# Editing an antibody Fv against a Hyalangium DUF5666 protein

The binder covers a surface of strands and adjoining loops on a DUF5666 domain-containing protein from Hyalangium, where exposed aromatic side chains lie among acidic and basic ones. All structures here, and every gain, loss or tie, come from computation rather than measurement.

Target, possibly a single domain of the protein: MGTLGLVSMPALAQEPPAEVRSLREVSGPITAVNLRGGTVTVELEQANERVELRVDGDTTIFLPGRTGHLADLKAGQRVRAAYEPRERIWVAQWIELLEP

Starting Fv: VH: EVQLQESGPSLVKPSQTLSLTCSVTGDSVTSDRVSWIRKFPGNKLEYMGYIDYDGSTYYHPSLKSRISITRDTSKNQYYLQLNSVTTEDTATYYCARKHLKYWGQGTSVTVSS VL: DIVLTQSPATLSVTPGDSVSLSCRASQSVRLELHWYQQKSHESPRLLIKYILNLMSGIPSRFSGSGSGTDFTLSINSVETEDFGMYFCQQSLTDSITFGGGTKLEIK

Predicted structure:
């Protein structure tokens, strides 16, 4: 049934490792910061959709010239963020402030 | 505090299957990505693969034909299986969590006749 | 795979010296460059993630810098507990790789 010609070149030998990014990324304006709950919400303007990200002690927040904390972020600021999807909670690995 | 502990045989014969267990404690364990890494004699580190929160796996292409990473979430245990080992698989094996923030102590495995 | 080349292979110093360890990637890894320390008979310890973010509990004499393909781990005023191996690691894709390491040793 299958064609042996299609398997004559092992996928491993002929294809480089998948170059899909390890984390998912989003960018857009922050619509909410919940300091007590440890979350930030980012709007996906093209999809008219929002992503709520958990921010914890392992999240790296890049500010101009330094690292920062969740308290340094405000609604209206534009960010780029990388996150790890979980069952119900999407965990930010890093957040980069794009607009001072 | 998250703790990881690898366990398994310290000696395996060539052509056999290496089976290791990573036990994770000290945290309310919601599923998290757990990775396996090994360190060869001579201090070379090699990332082997992971099992993610949803049970999906990634295997380094060089190992893909021989490796299996599985888990038992009720026991908070993660398993590495490496088939058809050779002496080149002699290494210290580690499990790690939270994007390689937390590492186990490592377990030394020698593959020898 | 993305190759990480660390230099020098061995760095011999006296406590109190300041040093820089180099990691060069075969292609851009953007922000995804991390540093580990491994002392004899210990597991690797994450020192710095994402180029410059110092992990909790790591002394402030450690710092990281760089971008794209060229990265540096700096240690101001080396202390005796700092001797050991240092590895860089990239996580741009799931095909994670480590550098070959730099051994920091007492002169």
């Amino acid at each position: 049934m299958g064609t042996l010609g299609l398997v004559s070149m092992p996928a491993l030998a002929q294809e480089p490792p998948a170059e899909v990014r390890s984390l998912r990324e989003v960018s857009g304006p922050i619509t909410a910061v919940n300091l007590r709950g440890g979350t930030v919400t980012v709007e996906l303007e093209q999809a008219n959709e929002r992503v709520e990200l958990r921010v914890d002690g392992d999240t790296t927040i890049f500010l101009p010239g330094r690292t920062g904390h969740l308290a340094d972020l405000k609604a209206g600021q534009r960010v780029r963020a990388a996150y790890e999807p979980r069952e119900r909670i999407w965990v930010a690995q890093w957040i980069e402030l794009l607009e001072p | 505090e998250v703790q990881l502990q690898e366990s398994g045989p310290s000696l395996v014969k060539p052509s056999q299957t290496l089976s290791l267990t990573c036990s994770v404690t000290g945290d309310s364990v919601t599923s998290d990505r757990v990775s396996w890494i090994r360190k060869f004699p001579g201090n070379k580190l090699e990332y082997m693969g992971y099992i993610d929160y949803d049970g999906s796996t990634y295997y380094h292409p060089s190992l893909k034909s021989r490796i299996s990473i599985t888990r038992d979430t009720s026991k908070n245990q993660y398993y590495l299986q490496l088939n058809s080992v050779t002496t080149e698989d002699t290494a210290t094996y580690y499990c790690a969590r939270k994007h390689l923030k937390y590492w186990g102590q490592g377990t030394s495995v020698t593959v020898s006749s | 795979d993305i190759v990480l080349t660390q230099s020098p292979a061995t760095l011999s110093v006296t406590p109190g010296d300041s040093v820089s360890l180099s990691c060069r990637a075969s292609q851009s890894v953007r922000l995804e460059l991390h540093w580990y320390q491994q002392k004899s008979h210990e597991s690797p310890r994450l020192l710095i993630k994402y180029i410059l973010n110092l992990m909790s509990g790591i002394p402030s004499r450690f710092s990281g810098s760089g971008s794209g393909t060229d990265f540096t781990l700096s240690i101001n005023s080396v202390e005796t507990e700092d001797f050991g191996m240092y590895f860089c690691q990239q996580s741009l894709t799931d095909s994670i790789t480590f550098g070959g390491g730099t051994k920091l040793e007492i002169k």

Numbering is sequential along each chain, not by an antibody scheme. Initially, the light chain covers target Thr60, Phe62 and Trp94 and the loop from Glu19 to Ser22, while the heavy chain meets target Asp58, Glu84 and Arg86. Each round edits the working design, the best so far, and is compared with it.

## Round 1: light-chain 30, 50 and 92

The light-chain Arg30Leu, Tyr50Val and Leu92Met variant is classified by prediction as strongly affinity-reducing, and it has no reliable pose. Arg30 originally forms a salt bridge with target Glu25, Tyr50 lies against target Thr60, Phe62, Gln93 and Trp94, and Leu92 pairs its backbone with target Ser22. Losing the charge or the broad ring could be responsible, but the edits cannot be separated.

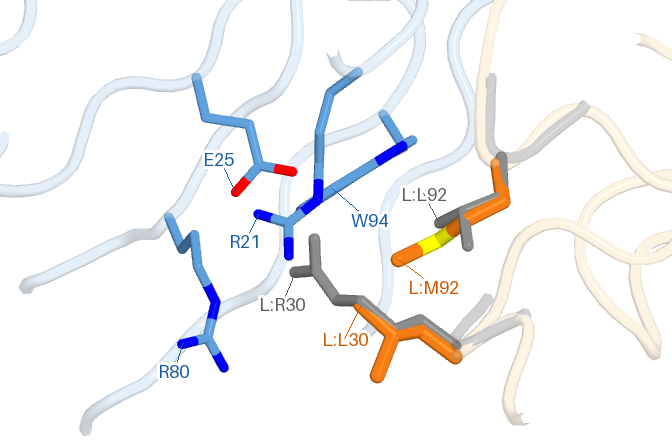
Light-chain Arg30Leu and Leu92Met, overlaid on the earlier pose near target Arg21, Glu25, Arg80 and Trp94, with old side chains gray, new ones orange and target residues blue. In every panel, a dashed line is a polar contact in that particular model; a bond that most other predictions lack is treated as absent in the text.

## Round 2: light-chain 49 and 50

With light-chain Lys49Glu and Tyr50Asp, predicted engagement with the target fades sharply, again leaving no dependable pose. In the working design, framework residue Lys49 hydrogen-bonds to the backbone of target Asp58. Glutamate would bring a like charge to that acid, and aspartate is probably a poor substitute for a ring against target Phe62 and Trp94.

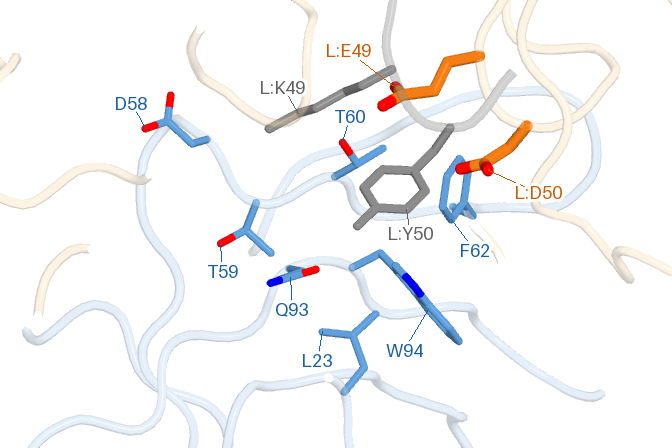
Light-chain Lys49Glu and Tyr50Asp with target Asp58, Thr60, Phe62 and Trp94.

## Round 3: heavy-chain 33

The binder is altered by heavy-chain Arg33Glu, and its modelled grip is greatly loosened. Arg33, in CDR-H1, only grazes target Ser22 and Glu84, yet the variant cannot be placed with confidence. Heavy-chain Asp32 and Asp52 already sit near Glu84, so replacing a positive charge with another acid plausibly makes this region repulsive.

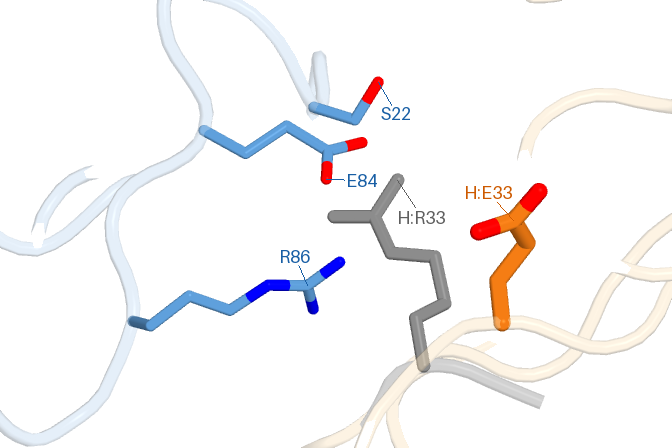
Heavy-chain Arg33Glu with target Ser22, Glu84 and Arg86.

## Round 4: heavy-chain 58 and light-chain 94

Heavy-chain Tyr58Phe and light-chain Asp94Glu together boost predicted affinity. Heavy-chain 58 has no persistent target contact in either form. In CDR-L3, Asp94 only brushes target Val20 and Ser22, whereas Glu94 makes backbone hydrogen bonds with both. Elsewhere, heavy-chain Asp32 loses its salt bridge to target Arg86 but also its unfavorable closeness to Glu84. Better seating of CDR-L3 may explain the gain, though neither edit is isolated. Both are carried forward.

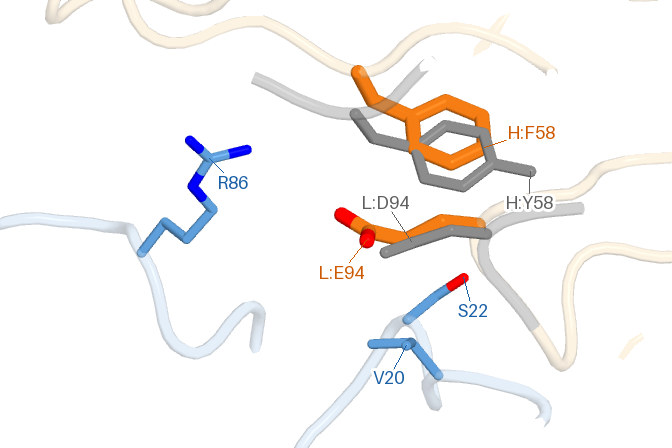
Light-chain Asp94Glu and heavy-chain Tyr58Phe with target Val20, Ser22 and Arg86.

## Round 5: heavy-chain 33

For the binder carrying heavy-chain Arg33Lys, predicted association is favored over the working design. Arg33 by now forms a salt bridge with target Glu84, and lysine preserves it. Heavy-chain Asp52 gains a salt bridge to target Arg86, and heavy-chain His99 gains packing and a hydrogen bond with target Gln93. The smaller cation may let its neighbors settle closer, and it is retained.

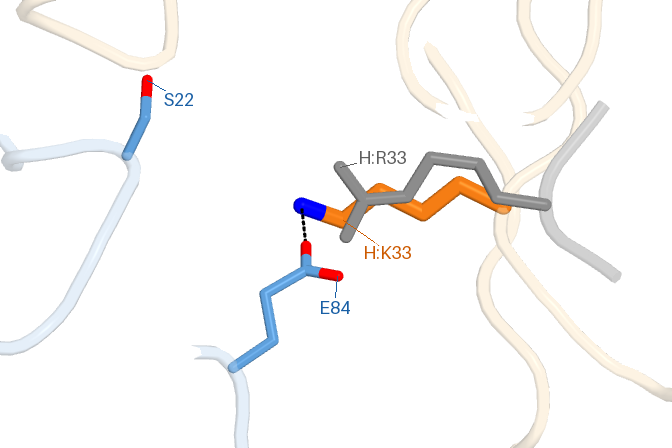
Heavy-chain Arg33Lys with target Ser22 and Glu84.

## Round 6: light-chain 53

The light-chain Asn53Asp variant is classified by prediction as affinity-neutral. Either residue at this CDR-L2 position hydrogen-bonds to target Thr60 and rests against Thr60 and Thr67. These uncharged partners appear indifferent to amide versus carboxylate, and the working design stands.

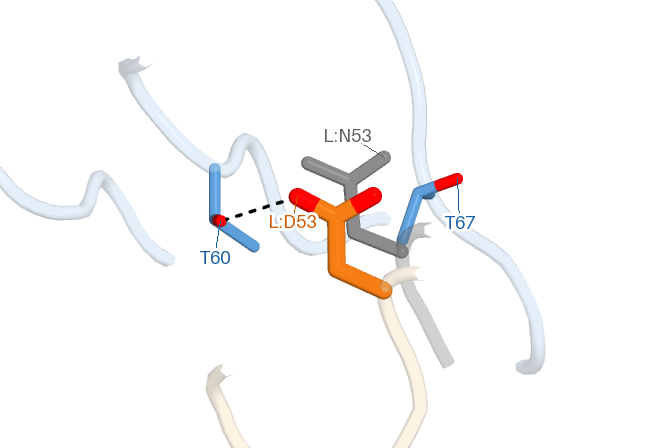
Light-chain Asn53Asp with target Thr60 and Thr67.

## Round 7: light-chain 32 and 53

With light-chain Glu32Tyr and Asn53Asp, predicted engagement intensifies. Glu32, in CDR-L1, offers a hydrogen bond to target Trp94. Tyrosine keeps it, adds another to target Glu25, and packs against target Leu23 and Trp94. Asp53 keeps its earlier contacts and is neutral alone, so the tyrosine probably supplies the gain by covering nonpolar surface. Both edits enter the working design.

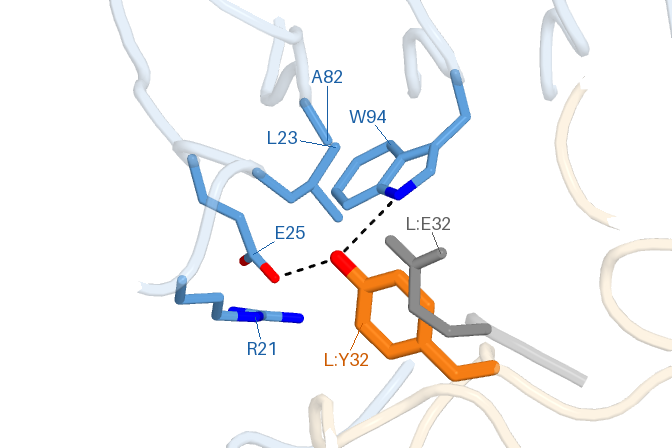
Light-chain Glu32Tyr with target Leu23, Glu25 and Trp94.

## Round 8: heavy-chain 33 and light-chain 31

The binder is altered by heavy-chain Lys33Arg and light-chain Leu31Arg, and its modelled grip is loosened. In a shifted pose, Arg33 keeps the hydrogen bond that lysine now makes to target Ser22 but loses the Glu84 salt bridge. Arg31 trades packing on target Leu4 for Phe62, still touches Trp94, and pairs with Glu96, but approaches the like-charged Arg80. Round 5 suggests that the reversion contributes, leaving the effect of Arg31 uncertain.

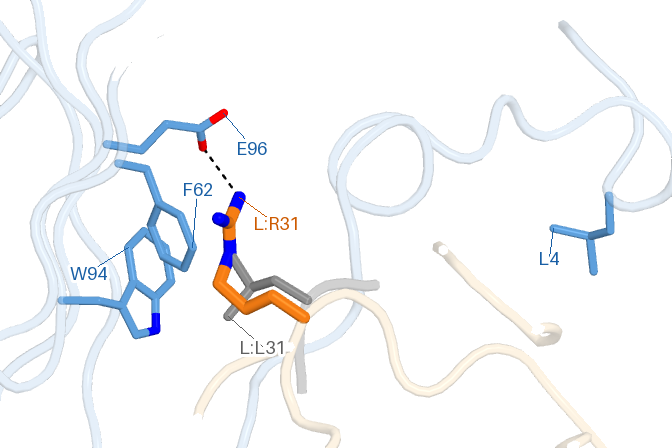
Light-chain Leu31Arg with target Leu4, Phe62, Trp94 and Glu96.

## Round 9: heavy-chain 59 and light-chain 32

Heavy-chain Tyr59Glu and light-chain Tyr32Phe spare predicted affinity. Heavy-chain 59 makes no steady contact either way. Phe32 gives up the hydrogen bonds to target Glu25 and Trp94 but still packs against Leu23 and Trp94. The ring therefore seems more important than its hydroxyl, although new contacts in the shifted pose could be compensating. Neither edit is kept.

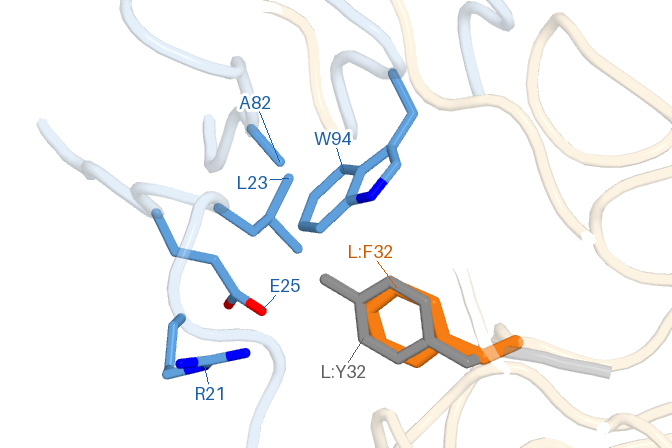
Light-chain Tyr32Phe with target Leu23, Glu25 and Trp94.

## Round 10: heavy-chain 53 and 98, light-chain 53

For the binder carrying heavy-chain Tyr53Arg and Lys98His with light-chain Asp53Glu, predicted association is strongly disfavored relative to the working design. The pose shifts, and heavy-chain Arg53 places a positive charge against target Arg86, where tyrosine simply packs. His98 replaces a salt bridge to target Asp58 with a hydrogen bond and packing. Light-chain Glu53 preserves the threonine contacts, making the heavy-chain charge changes the likelier causes.

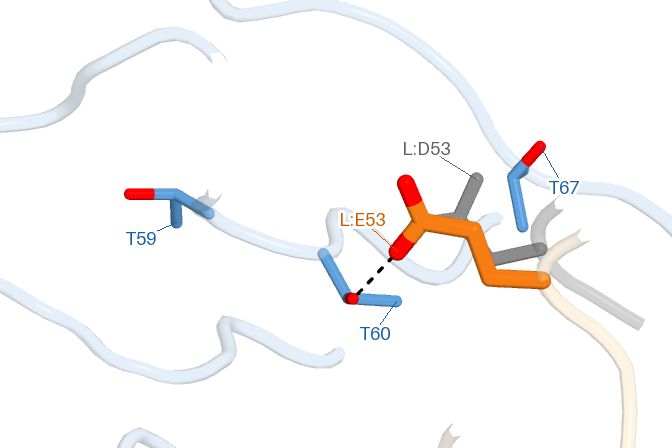
Light-chain Asp53Glu with target Thr59, Thr60 and Thr67.

## Round 11: heavy-chain 50 and 99, light-chain 31

The variant combining heavy-chain Tyr50Asp and His99Arg with light-chain Leu31Met is classified by prediction as affinity-neutral. The pose shifts, and Asp50 forms a salt bridge with target Arg21, where tyrosine only skims Ser22. Arg99 exchanges hydrogen bonds to target Glu84 and Gln93 for a salt bridge to Glu84. Met31 stays on target Trp94 and swaps Leu4 for Phe62. The added ion pairs bring no net benefit, perhaps because charged groups must shed water to pair, and the edits are dropped.

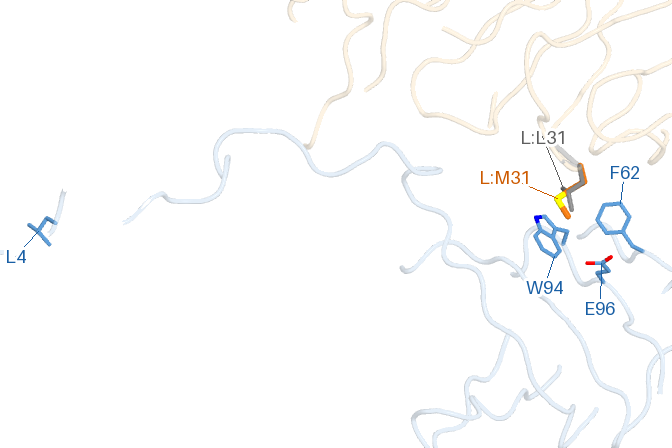
Light-chain Leu31Met with target Leu4, Phe62 and Trp94.

## Round 12: light-chain 94

With light-chain Glu94Asp, predicted engagement remains steady. Glu94 at this stage rests against target Arg21; in a shifted pose, aspartate does too, adding packing and a backbone hydrogen bond with Val20. Either acid appears acceptable, which cautions against crediting round 4 to glutamate alone. Glu94 stays.

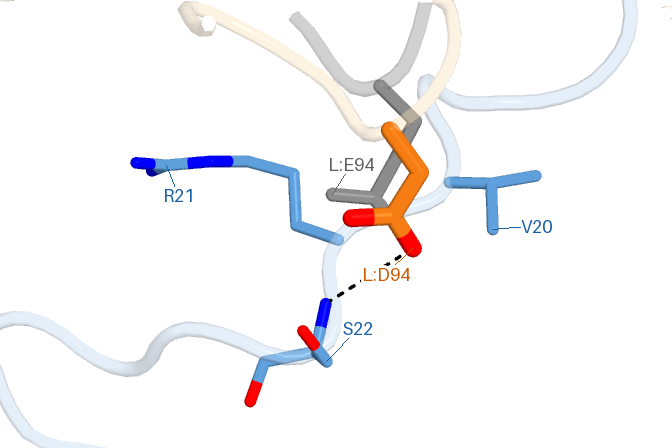
Light-chain Glu94Asp with target Val20, Arg21 and Ser22.

## Round 13: heavy-chain 57 and light-chain 52

The binder is altered by heavy-chain Thr57Met and light-chain Leu52Met, and its modelled grip is kept about as it was. Heavy-chain 57 has no lasting contact before or after. Met52 touches target Phe62 as leucine does, while exchanging Met1 for Arg66. Either nonpolar side chain seems adequate, and the working design is unchanged.

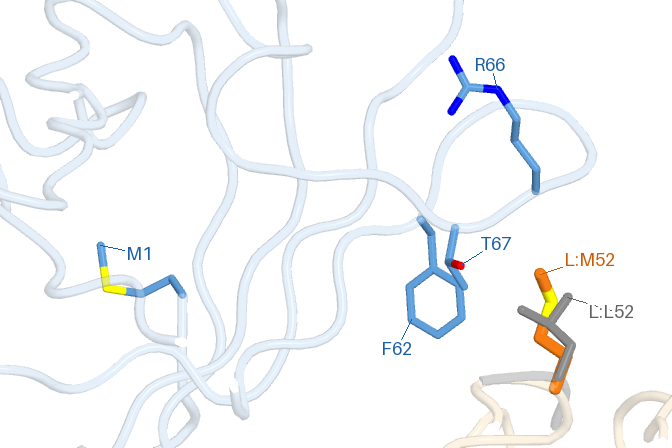
Light-chain Leu52Met with target Met1, Phe62 and Arg66.

## Round 14: heavy-chain 53, light-chain 93 and 95

Heavy-chain Tyr53Trp with light-chain Thr93Tyr and Ser95Ala boosts predicted affinity. In a shifted pose, the larger Trp53 extends its packing from target Arg86 to Glu87. Tyr93 lies along target Glu19, Val20 and Arg21, where threonine has no steady contact by this stage, and neighboring Glu94 regains its backbone bond to Val20. Position 95 makes no persistent contact in either form. Broader aromatic coverage of both loops is a plausible cause, though no edit is isolated. All three are carried forward.

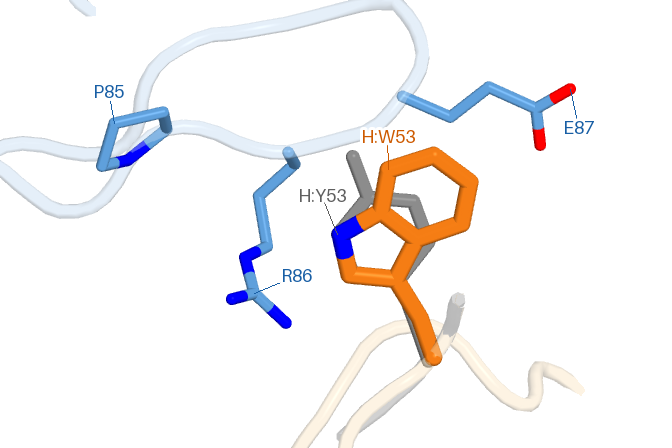
Heavy-chain Tyr53Trp with target Pro85, Arg86 and Glu87, the old binder overlaid on the new pose.

## Round 15: light-chain 94

For the binder carrying light-chain Glu94Phe, predicted association is disfavored relative to the working design. Phenylalanine touches target Ala18 in place of the packing and backbone bond with Val20. The pose shifts, and heavy-chain Ser31 loses its hydrogen bond to target Arg86. A bulky, uncharged ring may seat CDR-L3 less well than an acid does.

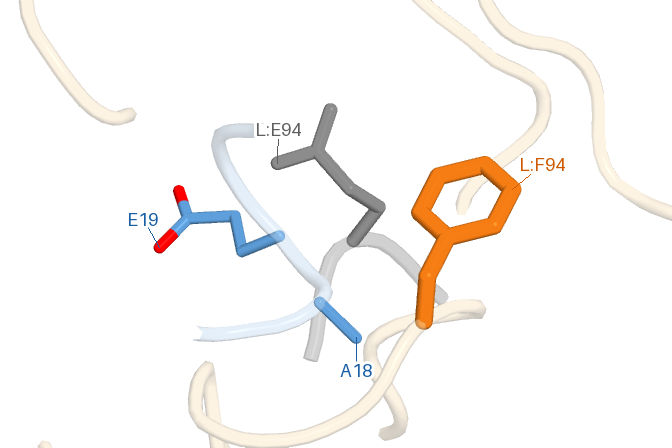
Light-chain Glu94Phe with target Ala18 and Glu19, the old binder overlaid on the new pose.

## Round 16: heavy-chain 101 and light-chain 50

The variant with heavy-chain Lys101Arg and light-chain Tyr50Asn is classified by prediction as strongly affinity-reducing. Arg101 maintains the salt bridge to target Asp58. Asn50 touches and hydrogen-bonds to target Thr60 but abandons Phe62, Gln93 and Trp94. The missing ring is the likelier cause, consistent with rounds 1 and 2.

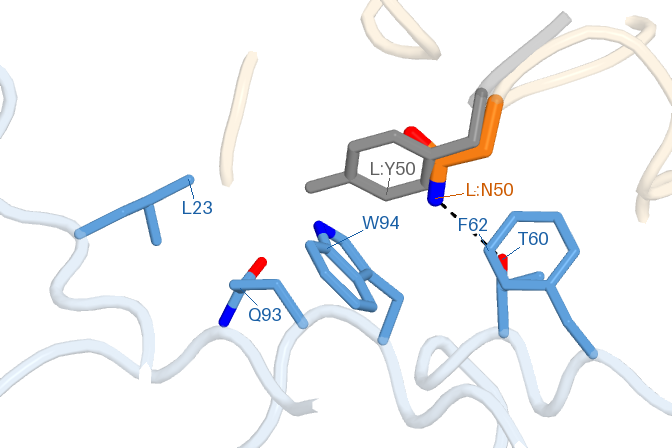
Light-chain Tyr50Asn with target Thr60, Phe62, Gln93 and Trp94.

## Round 17: heavy-chain 31 and light-chain 94

With heavy-chain Ser31Glu and light-chain Glu94Phe, predicted engagement fades. Glu31 loses serine's backbone hydrogen bond to target Arg86 and finds no steady partner. The pose shifts, and Phe94 touches target Val20 but again lacks the backbone bond. Since Phe94 is unfavorable alone, the contribution of Glu31 is unclear.

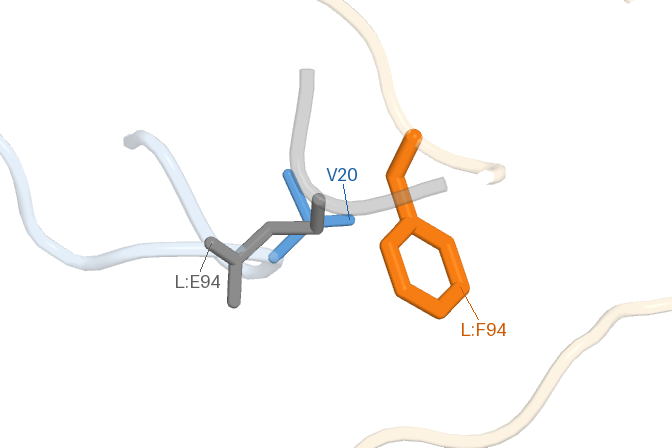
Light-chain Glu94Phe with target Val20, the old binder overlaid on the new pose.

## Round 18: heavy-chain 98 and light-chain 92

The binder is altered by heavy-chain Lys98Arg and light-chain Leu92Glu, and its modelled grip is essentially unchanged. Arg98 preserves the salt bridge to target Asp58. Glu92 replaces packing against target Arg21 with a salt bridge and keeps the backbone bond to Ser22. These appear to be even exchanges, and neither is adopted.

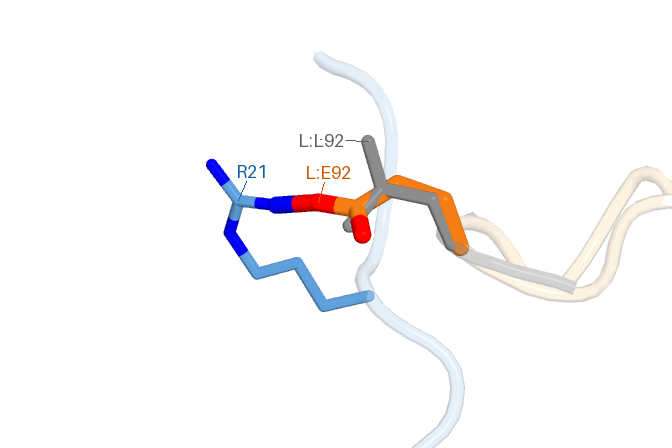
Light-chain Leu92Glu with target Arg21.

## The final design and what the target favors

The best design is that of round 14, predicted to bind far better than the start and modelled with a confident interface. It carries heavy-chain Arg33Lys, Tyr53Trp and Tyr58Phe, and light-chain Glu32Tyr, Asn53Asp, Thr93Tyr, Asp94Glu and Ser95Ala.

Final Fv: VH: EVQLQESGPSLVKPSQTLSLTCSVTGDSVTSDKVSWIRKFPGNKLEYMGYIDWDGSTFYHPSLKSRISITRDTSKNQYYLQLNSVTTEDTATYYCARKHLKYWGQGTSVTVSS VL: DIVLTQSPATLSVTPGDSVSLSCRASQSVRLYLHWYQQKSHESPRLLIKYILDLMSGIPSRFSGSGSGTDFTLSINSVETEDFGMYFCQQSLYEAITFGGGTKLEIK

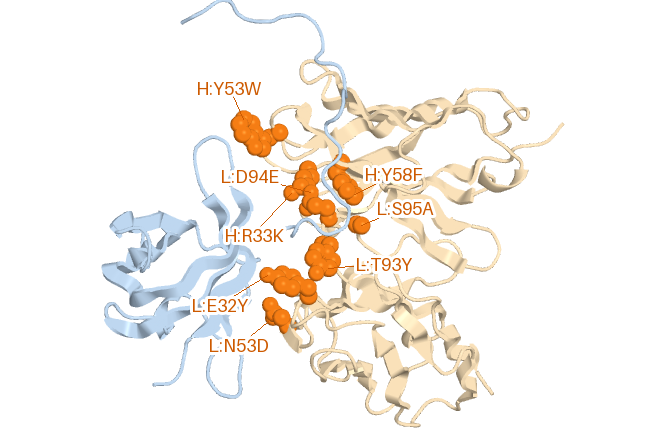
The final complex, with the target pale blue, the binder pale orange and side chains that differ from the start as orange spheres.

The predictions favor aromatic cover of the target's strands: light-chain Tyr50 over Thr60, Phe62, Gln93 and Trp94, and tyrosine or phenylalanine at light-chain 32 against Trp94, with leucine or methionine at light-chain 31 and 52. Heavy-chain Trp53 and light-chain Tyr93, introduced together, extend that cover to the loops around target Arg86 and Val20.

The target's acids appear to want positive partners: lysine at heavy-chain 33 for Glu84, and basic residues at heavy-chain 98 and 101 for Asp58. The target loop from Val20 to Ser22 is held by CDR-L3 backbone hydrogen bonds, with either acid suitable at light-chain 94.

The predictions argue most directly against glutamate at heavy-chain 33 and phenylalanine at light-chain 94. Combined edits also warn against shrinking light-chain Tyr50, placing arginine against target Arg86, or removing positive charge near target Asp58. Extra salt bridges alone are no assurance of a predicted gain.